Biochemist: This site on the head decoration protein from Deferribacterales offers a strand with backbone groups to hydrogen-bond, beside a patch of mixed greasy and acidic side chains. How does a 70-residue minibinder satisfy both?

The target is: MATVNGIIGHQTVTDKSVIDDRHPAVIRFKQFKADNGTIPAGEIVALDANGYVVSYDPASAATEATPVGVCIMDTDTSKDTIGNVVVHGTVIGKNLLTNGTASKPEETAALEANTLIWSF

The starting binder is: MSEADLKRLHRRYAARNPRARRVYRPEVEFNLYRDADGREYYEMILGPDYRVYFDAQGNVLDVEEPAAFR

Predicted complex (target, then binder):
């Protein structure tokens, strides 16, 4: 039924909930730490000691204090530990989260200082 | 469906389907079709061999997945 002679419209749509379109995003498929809650879209993320994706923790003395990217979809790590992380590009700054709460300027600055991501 | 509805449909499908998350891009194309009975349906194009079909209410009608997924 889905034949060429049946097409009556065409539309391209762009998800702008996290990714800003000023620069094409490089999105990596990454392993999240299992049983670590739901990591929300917009959450600044880092790596734990085993290299699994966790929420960025600016108070950590370890690797969790070094942002590696931004999570772009709610990821329930009790159900599926595979998620999408922006590692390069531009993001919508007002939608960035740190531990589920709107990111502060210093947290956004840490993201920009440690990655190839700029917030707008 | 409006443009905003299609955006939500794409995100929601990808959030719920690990295989769709693996190929996720922020930009996605939809084709609109009308069948012989006048019913409208949408084709969401996730890749050359990856298509998801929705009715006008956003319910999944059918999924074409790459053979490599099987």
């Amino acid at each position: 039924m889905a034949t060429v002679n049946g097409i009556i419209g065409h539309q391209t749509v762009t998800d702008k909930s996290v990714i800003d379109d000023r620069h094409p995003a490089v999105i990596r498929f990454k392993q999240f730490k299992a049983d670590n809650g739901t990591i929300p879209a917009g959450e600044i993320v880092a790596l734990d000691a085993n290299g699994y994706v966790v929420s960025y923790d600016p108070a950590s003395a370890a690797t969790e204090a070094t942002p590696v990217g931004v999570c772009i979809m709610d990821t329930d790590t009790s159900k599926d530990t595979i998620g999408n992380v922006v590692v390069h590009g531009t993001v919508i700054g007002k939608n960035l989260l740190t531990n589920g709460t709107a990111s502060k300027p210093e947290e956004t600055a840490a993201l920009e200082a440690n990655t190839l991501i700029w917030s707008f | 469906m409006s443009e905003a509805d299609l955006k939500r449909l794409h995100r929601r499908y990808a959030a719920r389907n690990p295989r769709a998350r693996r190929v996720y891009r922020p930009e996605v194309e939809f084709n609109l079709y009308r069948d012989a009975d006048g019913r409208e349906y949408y084709e969401m194009i996730l890749g050359p061999d990856y298509r998801v079909y929705f009715d006008a209410q956003g319910n999944v009608l059918d999924v074409e997945e790459p053979a490599a997924f099987r």

Structural biologist: Every structure and outcome here is a computed view of the interface, not a laboratory measurement. Each mutant is made from the running best binder and compared with it, and its mutations carry forward only if it takes over.

Biochemist: How do E to P at position 27 and Y to W at position 53 alter recognition?

Structural biologist: E27, in the binder's first strand, touches target T12; binder Y53 has no steady contact. Predicted recognition worsens. No reliable pose emerges, perhaps because proline distorts the strand, though either mutation could be responsible.

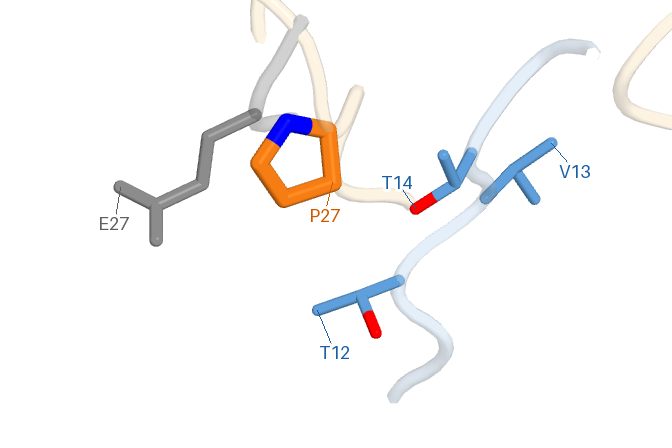
E to P at position 27 near target T12, V13 and T14, with the old side chain gray, the new orange and target residues blue. Throughout, dashed lines are the polar contacts of just the one model drawn; a bond that most other predictions lack is treated as absent in the text.

Biochemist: Which way is binding pushed by R to K at position 22, E to K at 29, F to I at 30 and E to L at 40?

Structural biologist: In order, the old residues touch target F29, H10, V13 and, faintly, I8; binder F30 also pairs backbones with target Q11. Predicted binding goes downward. The placement is too uncertain to suggest a culprit.

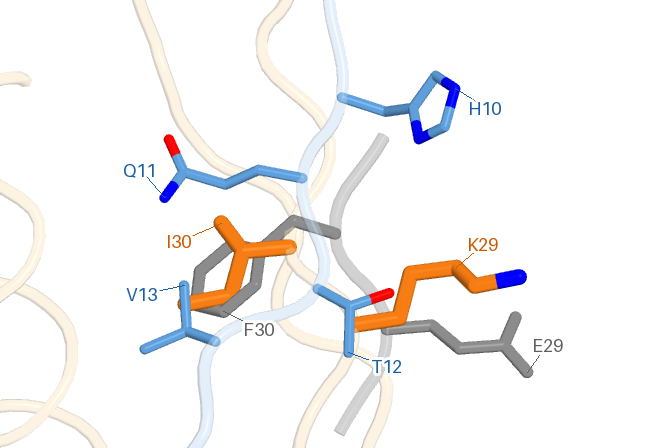
F to I at position 30 and E to K at 29, near target H10 through V13.

Biochemist: Do E to S at position 27 and Y to F at 41 favour binding?

Structural biologist: E27 touches target T12, and Y41 grazes target A2. The pair favours predicted binding and becomes the running best. S27 hydrogen-bonds to target T14, while F41 has no steady partner. Binder R11 trades its salt bridge with target D15 for target F29, M73 and the D74 backbone. Serine's short hydroxyl plausibly suits the threonine opposite, but its effect isn't isolated.

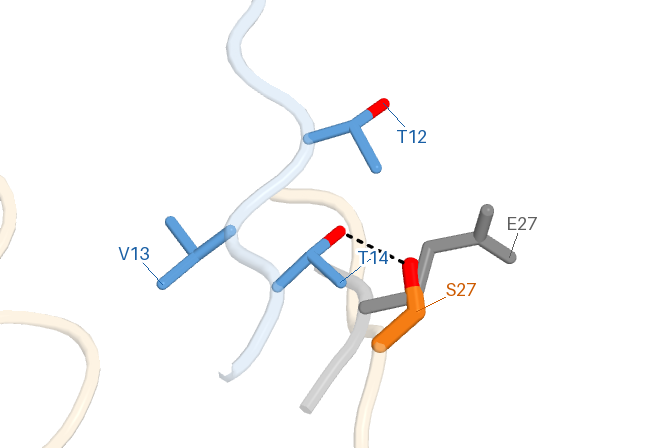
E to S at position 27, near target T12, V13 and T14.

Biochemist: Weaker or stronger with G to L at position 47?

Structural biologist: G47, in the second strand, has no regular target contact. Weaker, by prediction. Leucine finds no partner either, while binder R11 loses hydrogen bonds to target T75 and N84, so the added bulk may act indirectly through the fold.

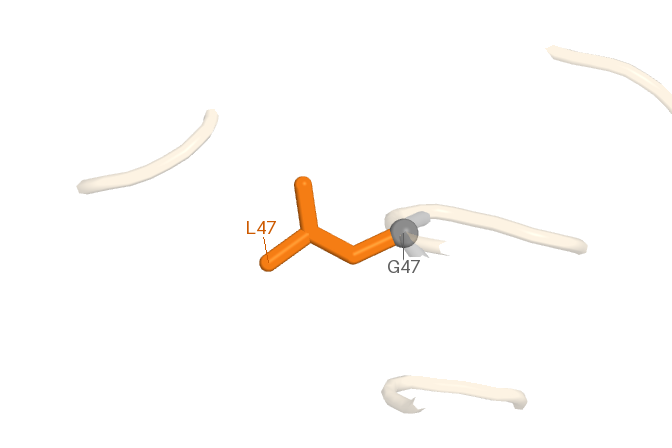
G to L at position 47, with the old binder laid onto the new pose and no target residue close enough to draw.

Biochemist: What happens to recognition with R to A at position 11 and A to K at 14?

Structural biologist: Both helix residues touch target F29; R11 also meets target M73 and hydrogen-bonds to target D74, T75 and N84. Modelled recognition worsens greatly, with no dependable pose. Losing arginine's reach and hydrogen bonds is a likely cause, though lysine may also intrude.

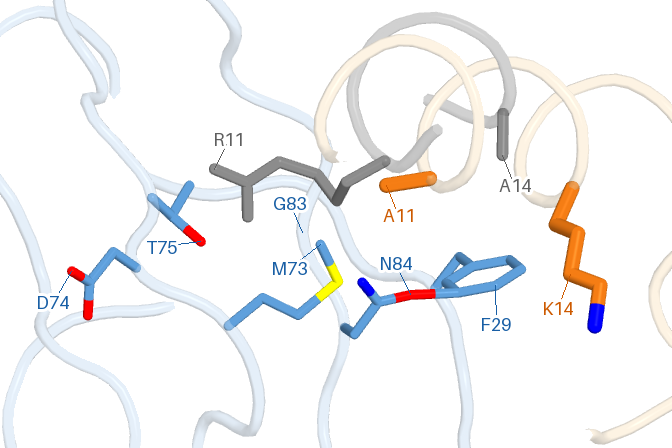
R to A at position 11 and A to K at 14, near target F29, M73, T75 and N84.

Biochemist: Where do V to I at position 28 and L to H at 32 push binding?

Structural biologist: V28 pairs backbones with target V13, and L32 with target I8 and G9, which it also rests against. Sharply downward, in the prediction. The binder finds no settled position; extra bulk or polarity may upset the pairing.

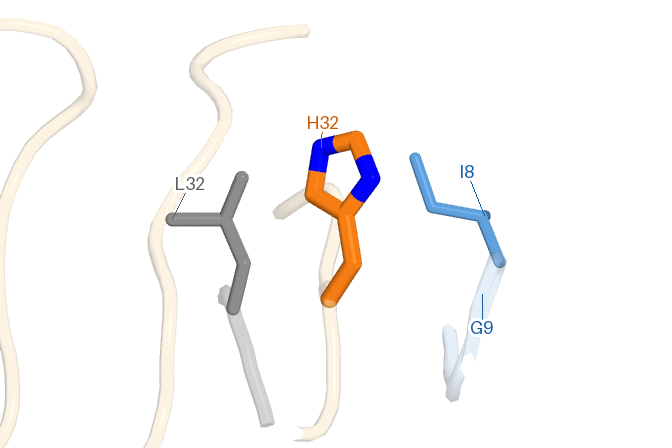
L to H at position 32, near target I8 and G9.

Biochemist: Does E to H at position 29 favour or disfavour binding?

Structural biologist: E29 lies against target H10 and T12. The mutation disfavours predicted binding. Histidine keeps the former contact and hydrogen-bonds to the latter, but binder R11 leaves target F29 and M73 for D15. That shift may outweigh the new bond.

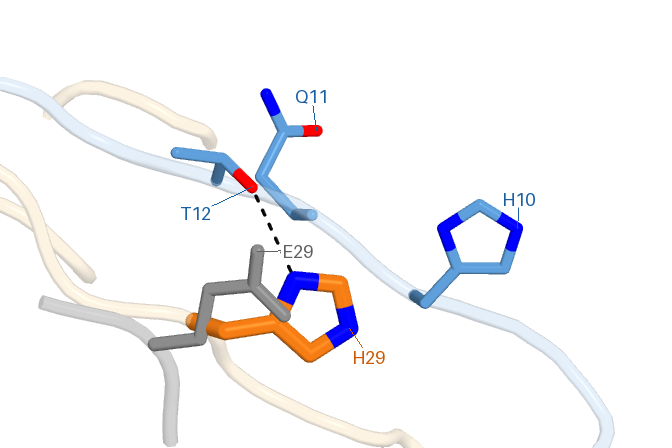
E to H at position 29, near target H10, Q11 and T12.

Biochemist: Weaker or stronger with Y to F at position 13, P to R at 26, V to F at 28 and N to D at 31?

Structural biologist: Y13 has no steady partner. P26 and V28 pair backbones with target D15 and V13, and N31 hydrogen-bonds to target H10. Much weaker, as computed. The pose is unresolved, possibly because so much of the pairing edge changes together.

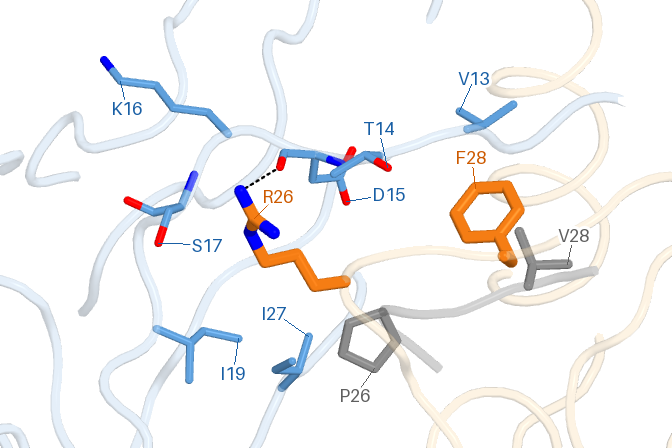
P to R at position 26 and V to F at 28, near target V13, D15, I19 and I27.

Biochemist: How does Y to H at position 33 alter recognition?

Structural biologist: Y33 covers target G6 and I7. Predicted recognition improves, making this the running best. Histidine retains only target I7, and binder R12 loses a salt bridge to target D80, so the contacts don't explain the gain.

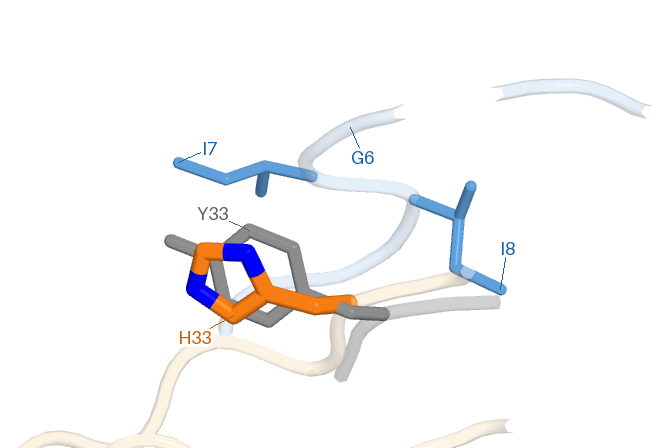
Y to H at position 33, near target G6, I7 and I8.

Biochemist: Which way does binding go with E to L at position 3, H to R at 10, A to L at 14 and H back to Y at 33?

Structural biologist: Binder E3, A14 and H33 touch target V13, F29 and I7 respectively; binder H10 has no stable contact. Predicted binding goes upward, and all four mutations join the running best. R10 forms a salt bridge with target D15 and, alongside L14, meets target M73. L3 touches target Q11, and Y33 spans target T3, G6 and I7. Charge pairing and better burial of methionine could both help, but no mutation earns sole credit.

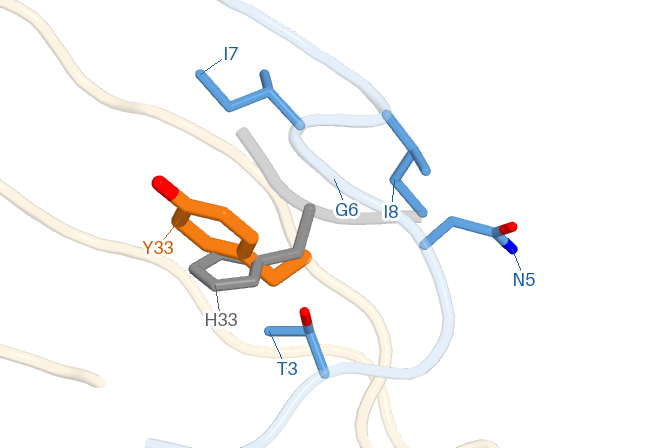
H to Y at position 33, near target T3, G6 and I7.

Biochemist: Do K to R at position 7, R to K at 16, Y to N at 24 and Y to F at 33 favour binding?

Structural biologist: K7 touches target V13, R16 grazes target I82, and Y33 sits as just described. Y24 nestles among target I19, I27, I72 and M73. They strongly disfavour predicted binding, leaving no credible pose. Removing the ring from that greasy cluster is a plausible cause, though not an isolated one.

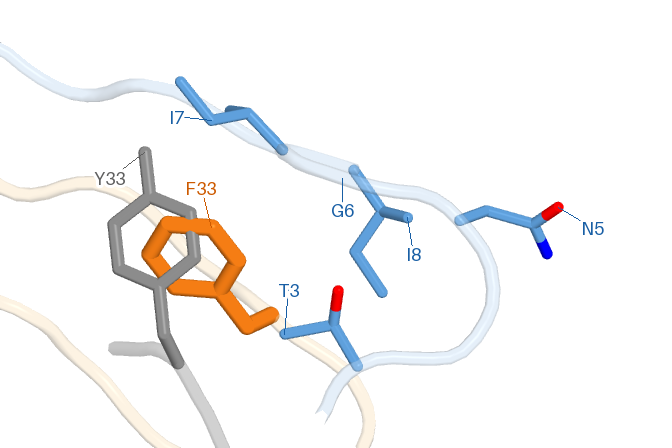
Y to F at position 33, near target T3, G6 and I7.

Biochemist: Weaker or stronger with L to T at position 32?

Structural biologist: L32 lies against target I8 and G9 and bonds to their backbone. Neither; predicted binding is about the same, so leucine stays. Threonine preserves those contacts, suggesting that the backbone matters more here than a large greasy side chain.

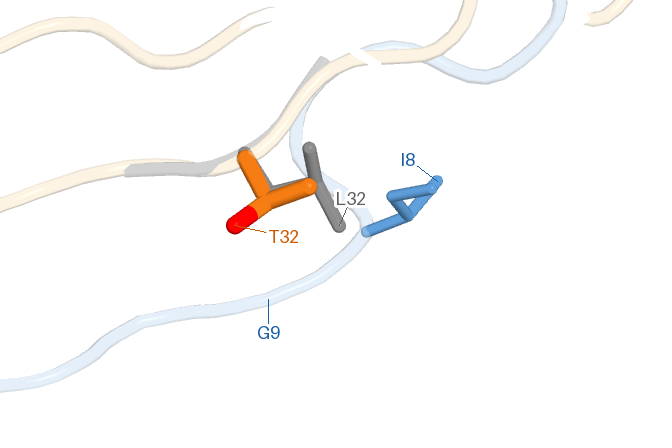
L to T at position 32, near target I8 and G9.

Biochemist: How does recognition respond to R to A at position 21 and L to M at 32?

Structural biologist: R21 touches target I27 and hydrogen-bonds to its backbone; L32 pairs with target I8 and G9. Computed recognition worsens greatly. M32 keeps the pairing, whereas A21 only brushes target I27. That points toward the lost arginine without clearing methionine.

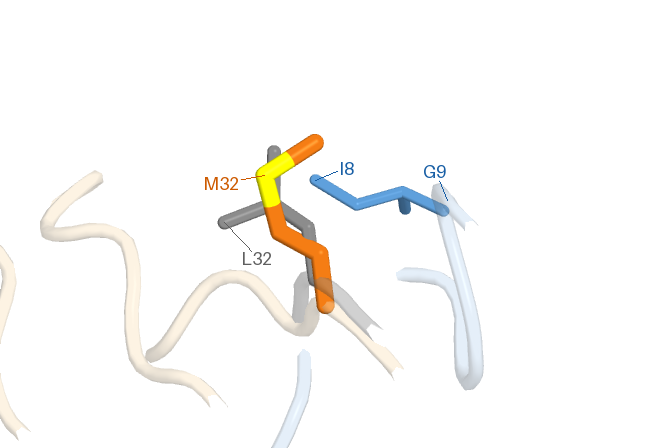
L to M at position 32, near target I8 and G9.

Biochemist: In which direction does R to W at position 10 push binding?

Structural biologist: R10 bridges to target D15 and touches target M73. Steeply downward, by prediction. Tryptophan lies against target V13 and D15 but cannot form the salt bridge. As a lone mutation, this suggests that arginine's charge and reach matter here.

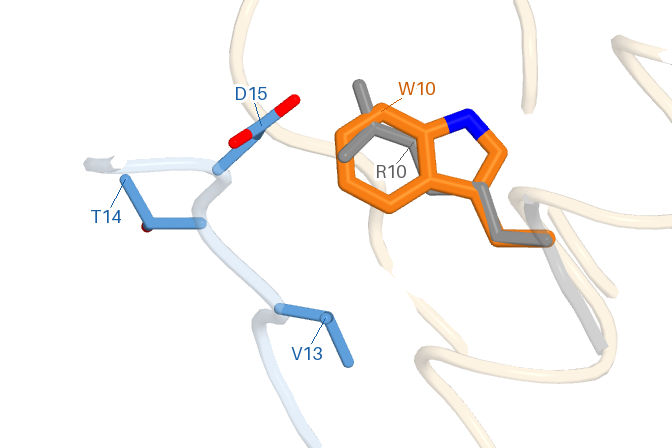
R to W at position 10, near target V13, T14 and D15, with the old binder laid onto the new pose.

Biochemist: Do F to V at position 30 and L to V at 32 favour or disfavour binding?

Structural biologist: F30 pairs with target Q11 and touches target V13; L32 pairs with target I8 and G9. They do neither appreciably in the prediction, and the running best stands. Both valines keep the backbone bonds. V30 loses target V13, but binder L3 and L6 reach it, perhaps compensating.

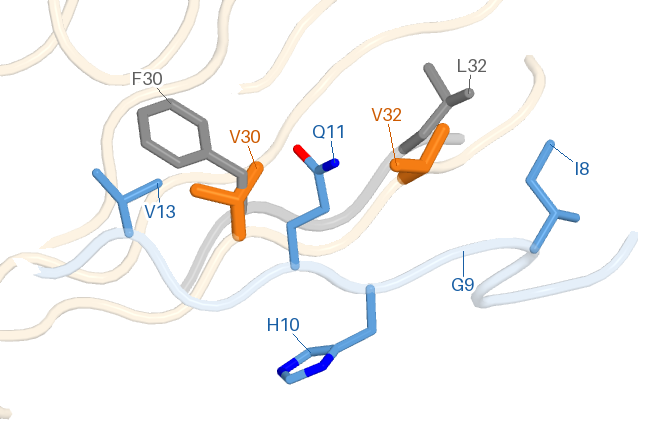
F to V at position 30 and L to V at 32, near target I8, G9, Q11 and V13.

Biochemist: Weaker or stronger with R to P at position 11 and R to N at 12?

Structural biologist: R11 hydrogen-bonds to target D80, I82 and N84, and R12 forms a salt bridge with target D80. Far weaker, as modelled, with no trustworthy placement. Proline probably disrupts the helix, besides the loss of both positive charges.

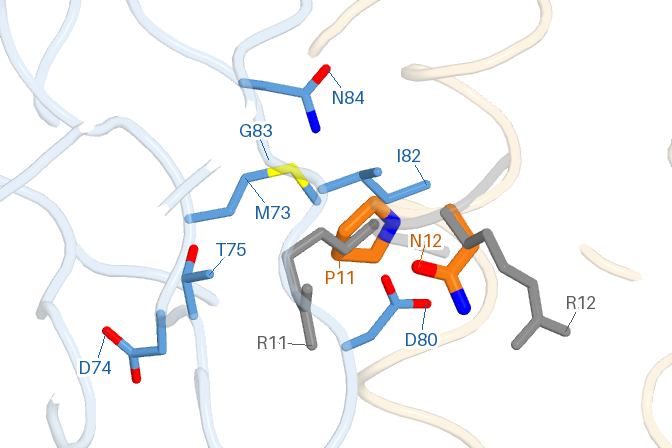
R to P at position 11 and R to N at 12, near target D80, I82 and N84, with the mutant laid onto the earlier pose.

Biochemist: How do L to F at position 6 and R to E at 10 alter recognition?

Structural biologist: L6 touches target Q11; R10 engages target D15 and M73. Predicted recognition worsens severely, and the pose becomes uncertain. Glutamate would likely repel target D15, though phenylalanine may contribute.

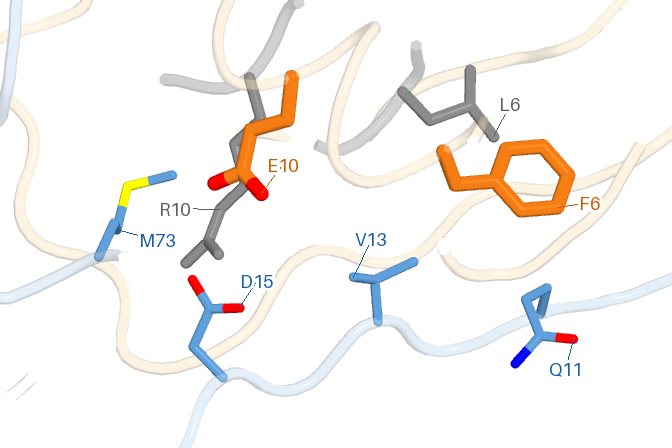
L to F at position 6 and R to E at 10, near target Q11, D15 and M73.

Biochemist: Where does binding go with A to L at position 15, V to M at 28, R to L at 34 and D to V at 35?

Structural biologist: A15 fits against target F29 and I82. V28 and R34 pair backbones with target V13 and V4, and D35 skims target A2 through V4. Predicted binding drops steeply. No clear pose remains; crowding at binder position 15 or 28 is one possibility.

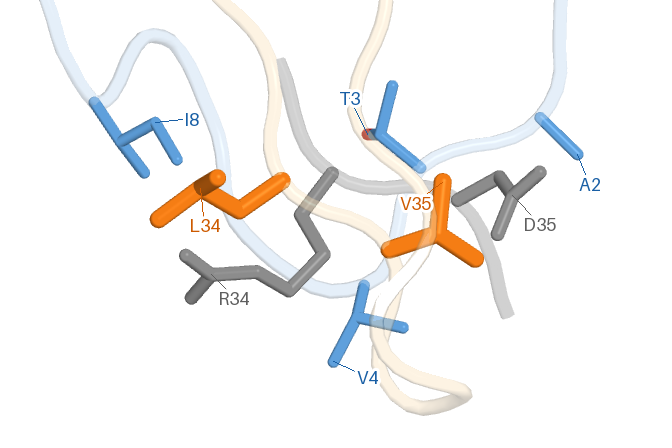
R to L at position 34 and D to V at 35, near target A2, T3, V4 and I8, with the mutant laid onto the earlier pose.

Biochemist: Do L to E at position 3, L to A at 14, S to Q at 27 and F to Y at 41 favour binding?

Structural biologist: L3 touches target Q11, L14 target M73, and F41 target M1 and T3; S27 hydrogen-bonds to target T14. They heavily disfavour computed binding, and the binder cannot be reliably placed. Several useful contacts may disappear at once.

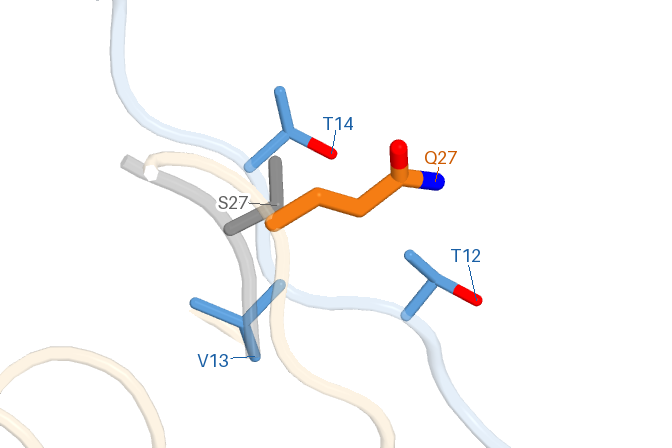
S to Q at position 27, near target T12, V13 and T14.

Biochemist: Which design is best overall?

Structural biologist: The one carrying E to L at position 3, H to R at 10, A to L at 14, E to S at 27 and Y to F at 41. It is predicted to bind far better than the start, with a confidently modelled interface.

Its sequence is: MSLADLKRLRRRYLARNPRARRVYRPSVEFNLYRDADGREFYEMILGPDYRVYFDAQGNVLDVEEPAAFR

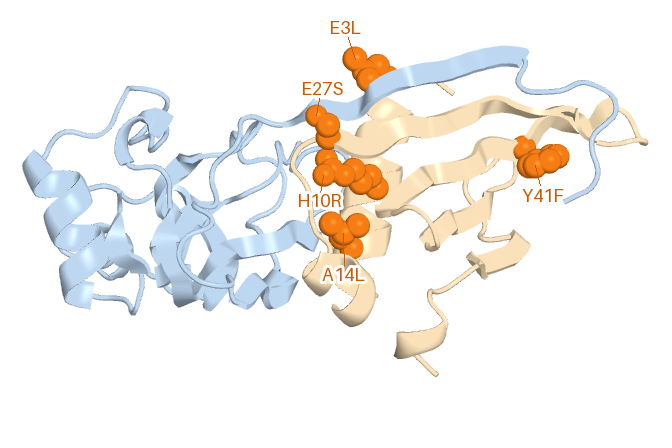
The whole final complex, with the target pale blue, the binder pale orange and side chains that differ from the start as orange spheres.

Biochemist: So what does this target want from a binder?

Structural biologist: The predictions favour backbone pairing through binder positions 26, 28, 30, 32 and 34, with a small hydroxyl at 27 facing target T14 and glutamate over histidine at 29. Valine is tolerated at 30 and 32, as is threonine at 32.

On the binder's helices, they favour arginine at 10 for target D15, at 12 for target D80, and at 11 and 21 for target backbone groups. Binder L14, A15 and Y24 cover the greasy patch around target I27, F29 and M73. Of these helix and loop positions, only 10 is tested alone.

They disfavour tryptophan at binder position 10 and leucine in place of G47. Less certainly, because the mutations come in groups, they argue against an acid at 10, proline at 11 or 27, larger residues at 15 or 28, and losing R11, R21 or the ring at 24.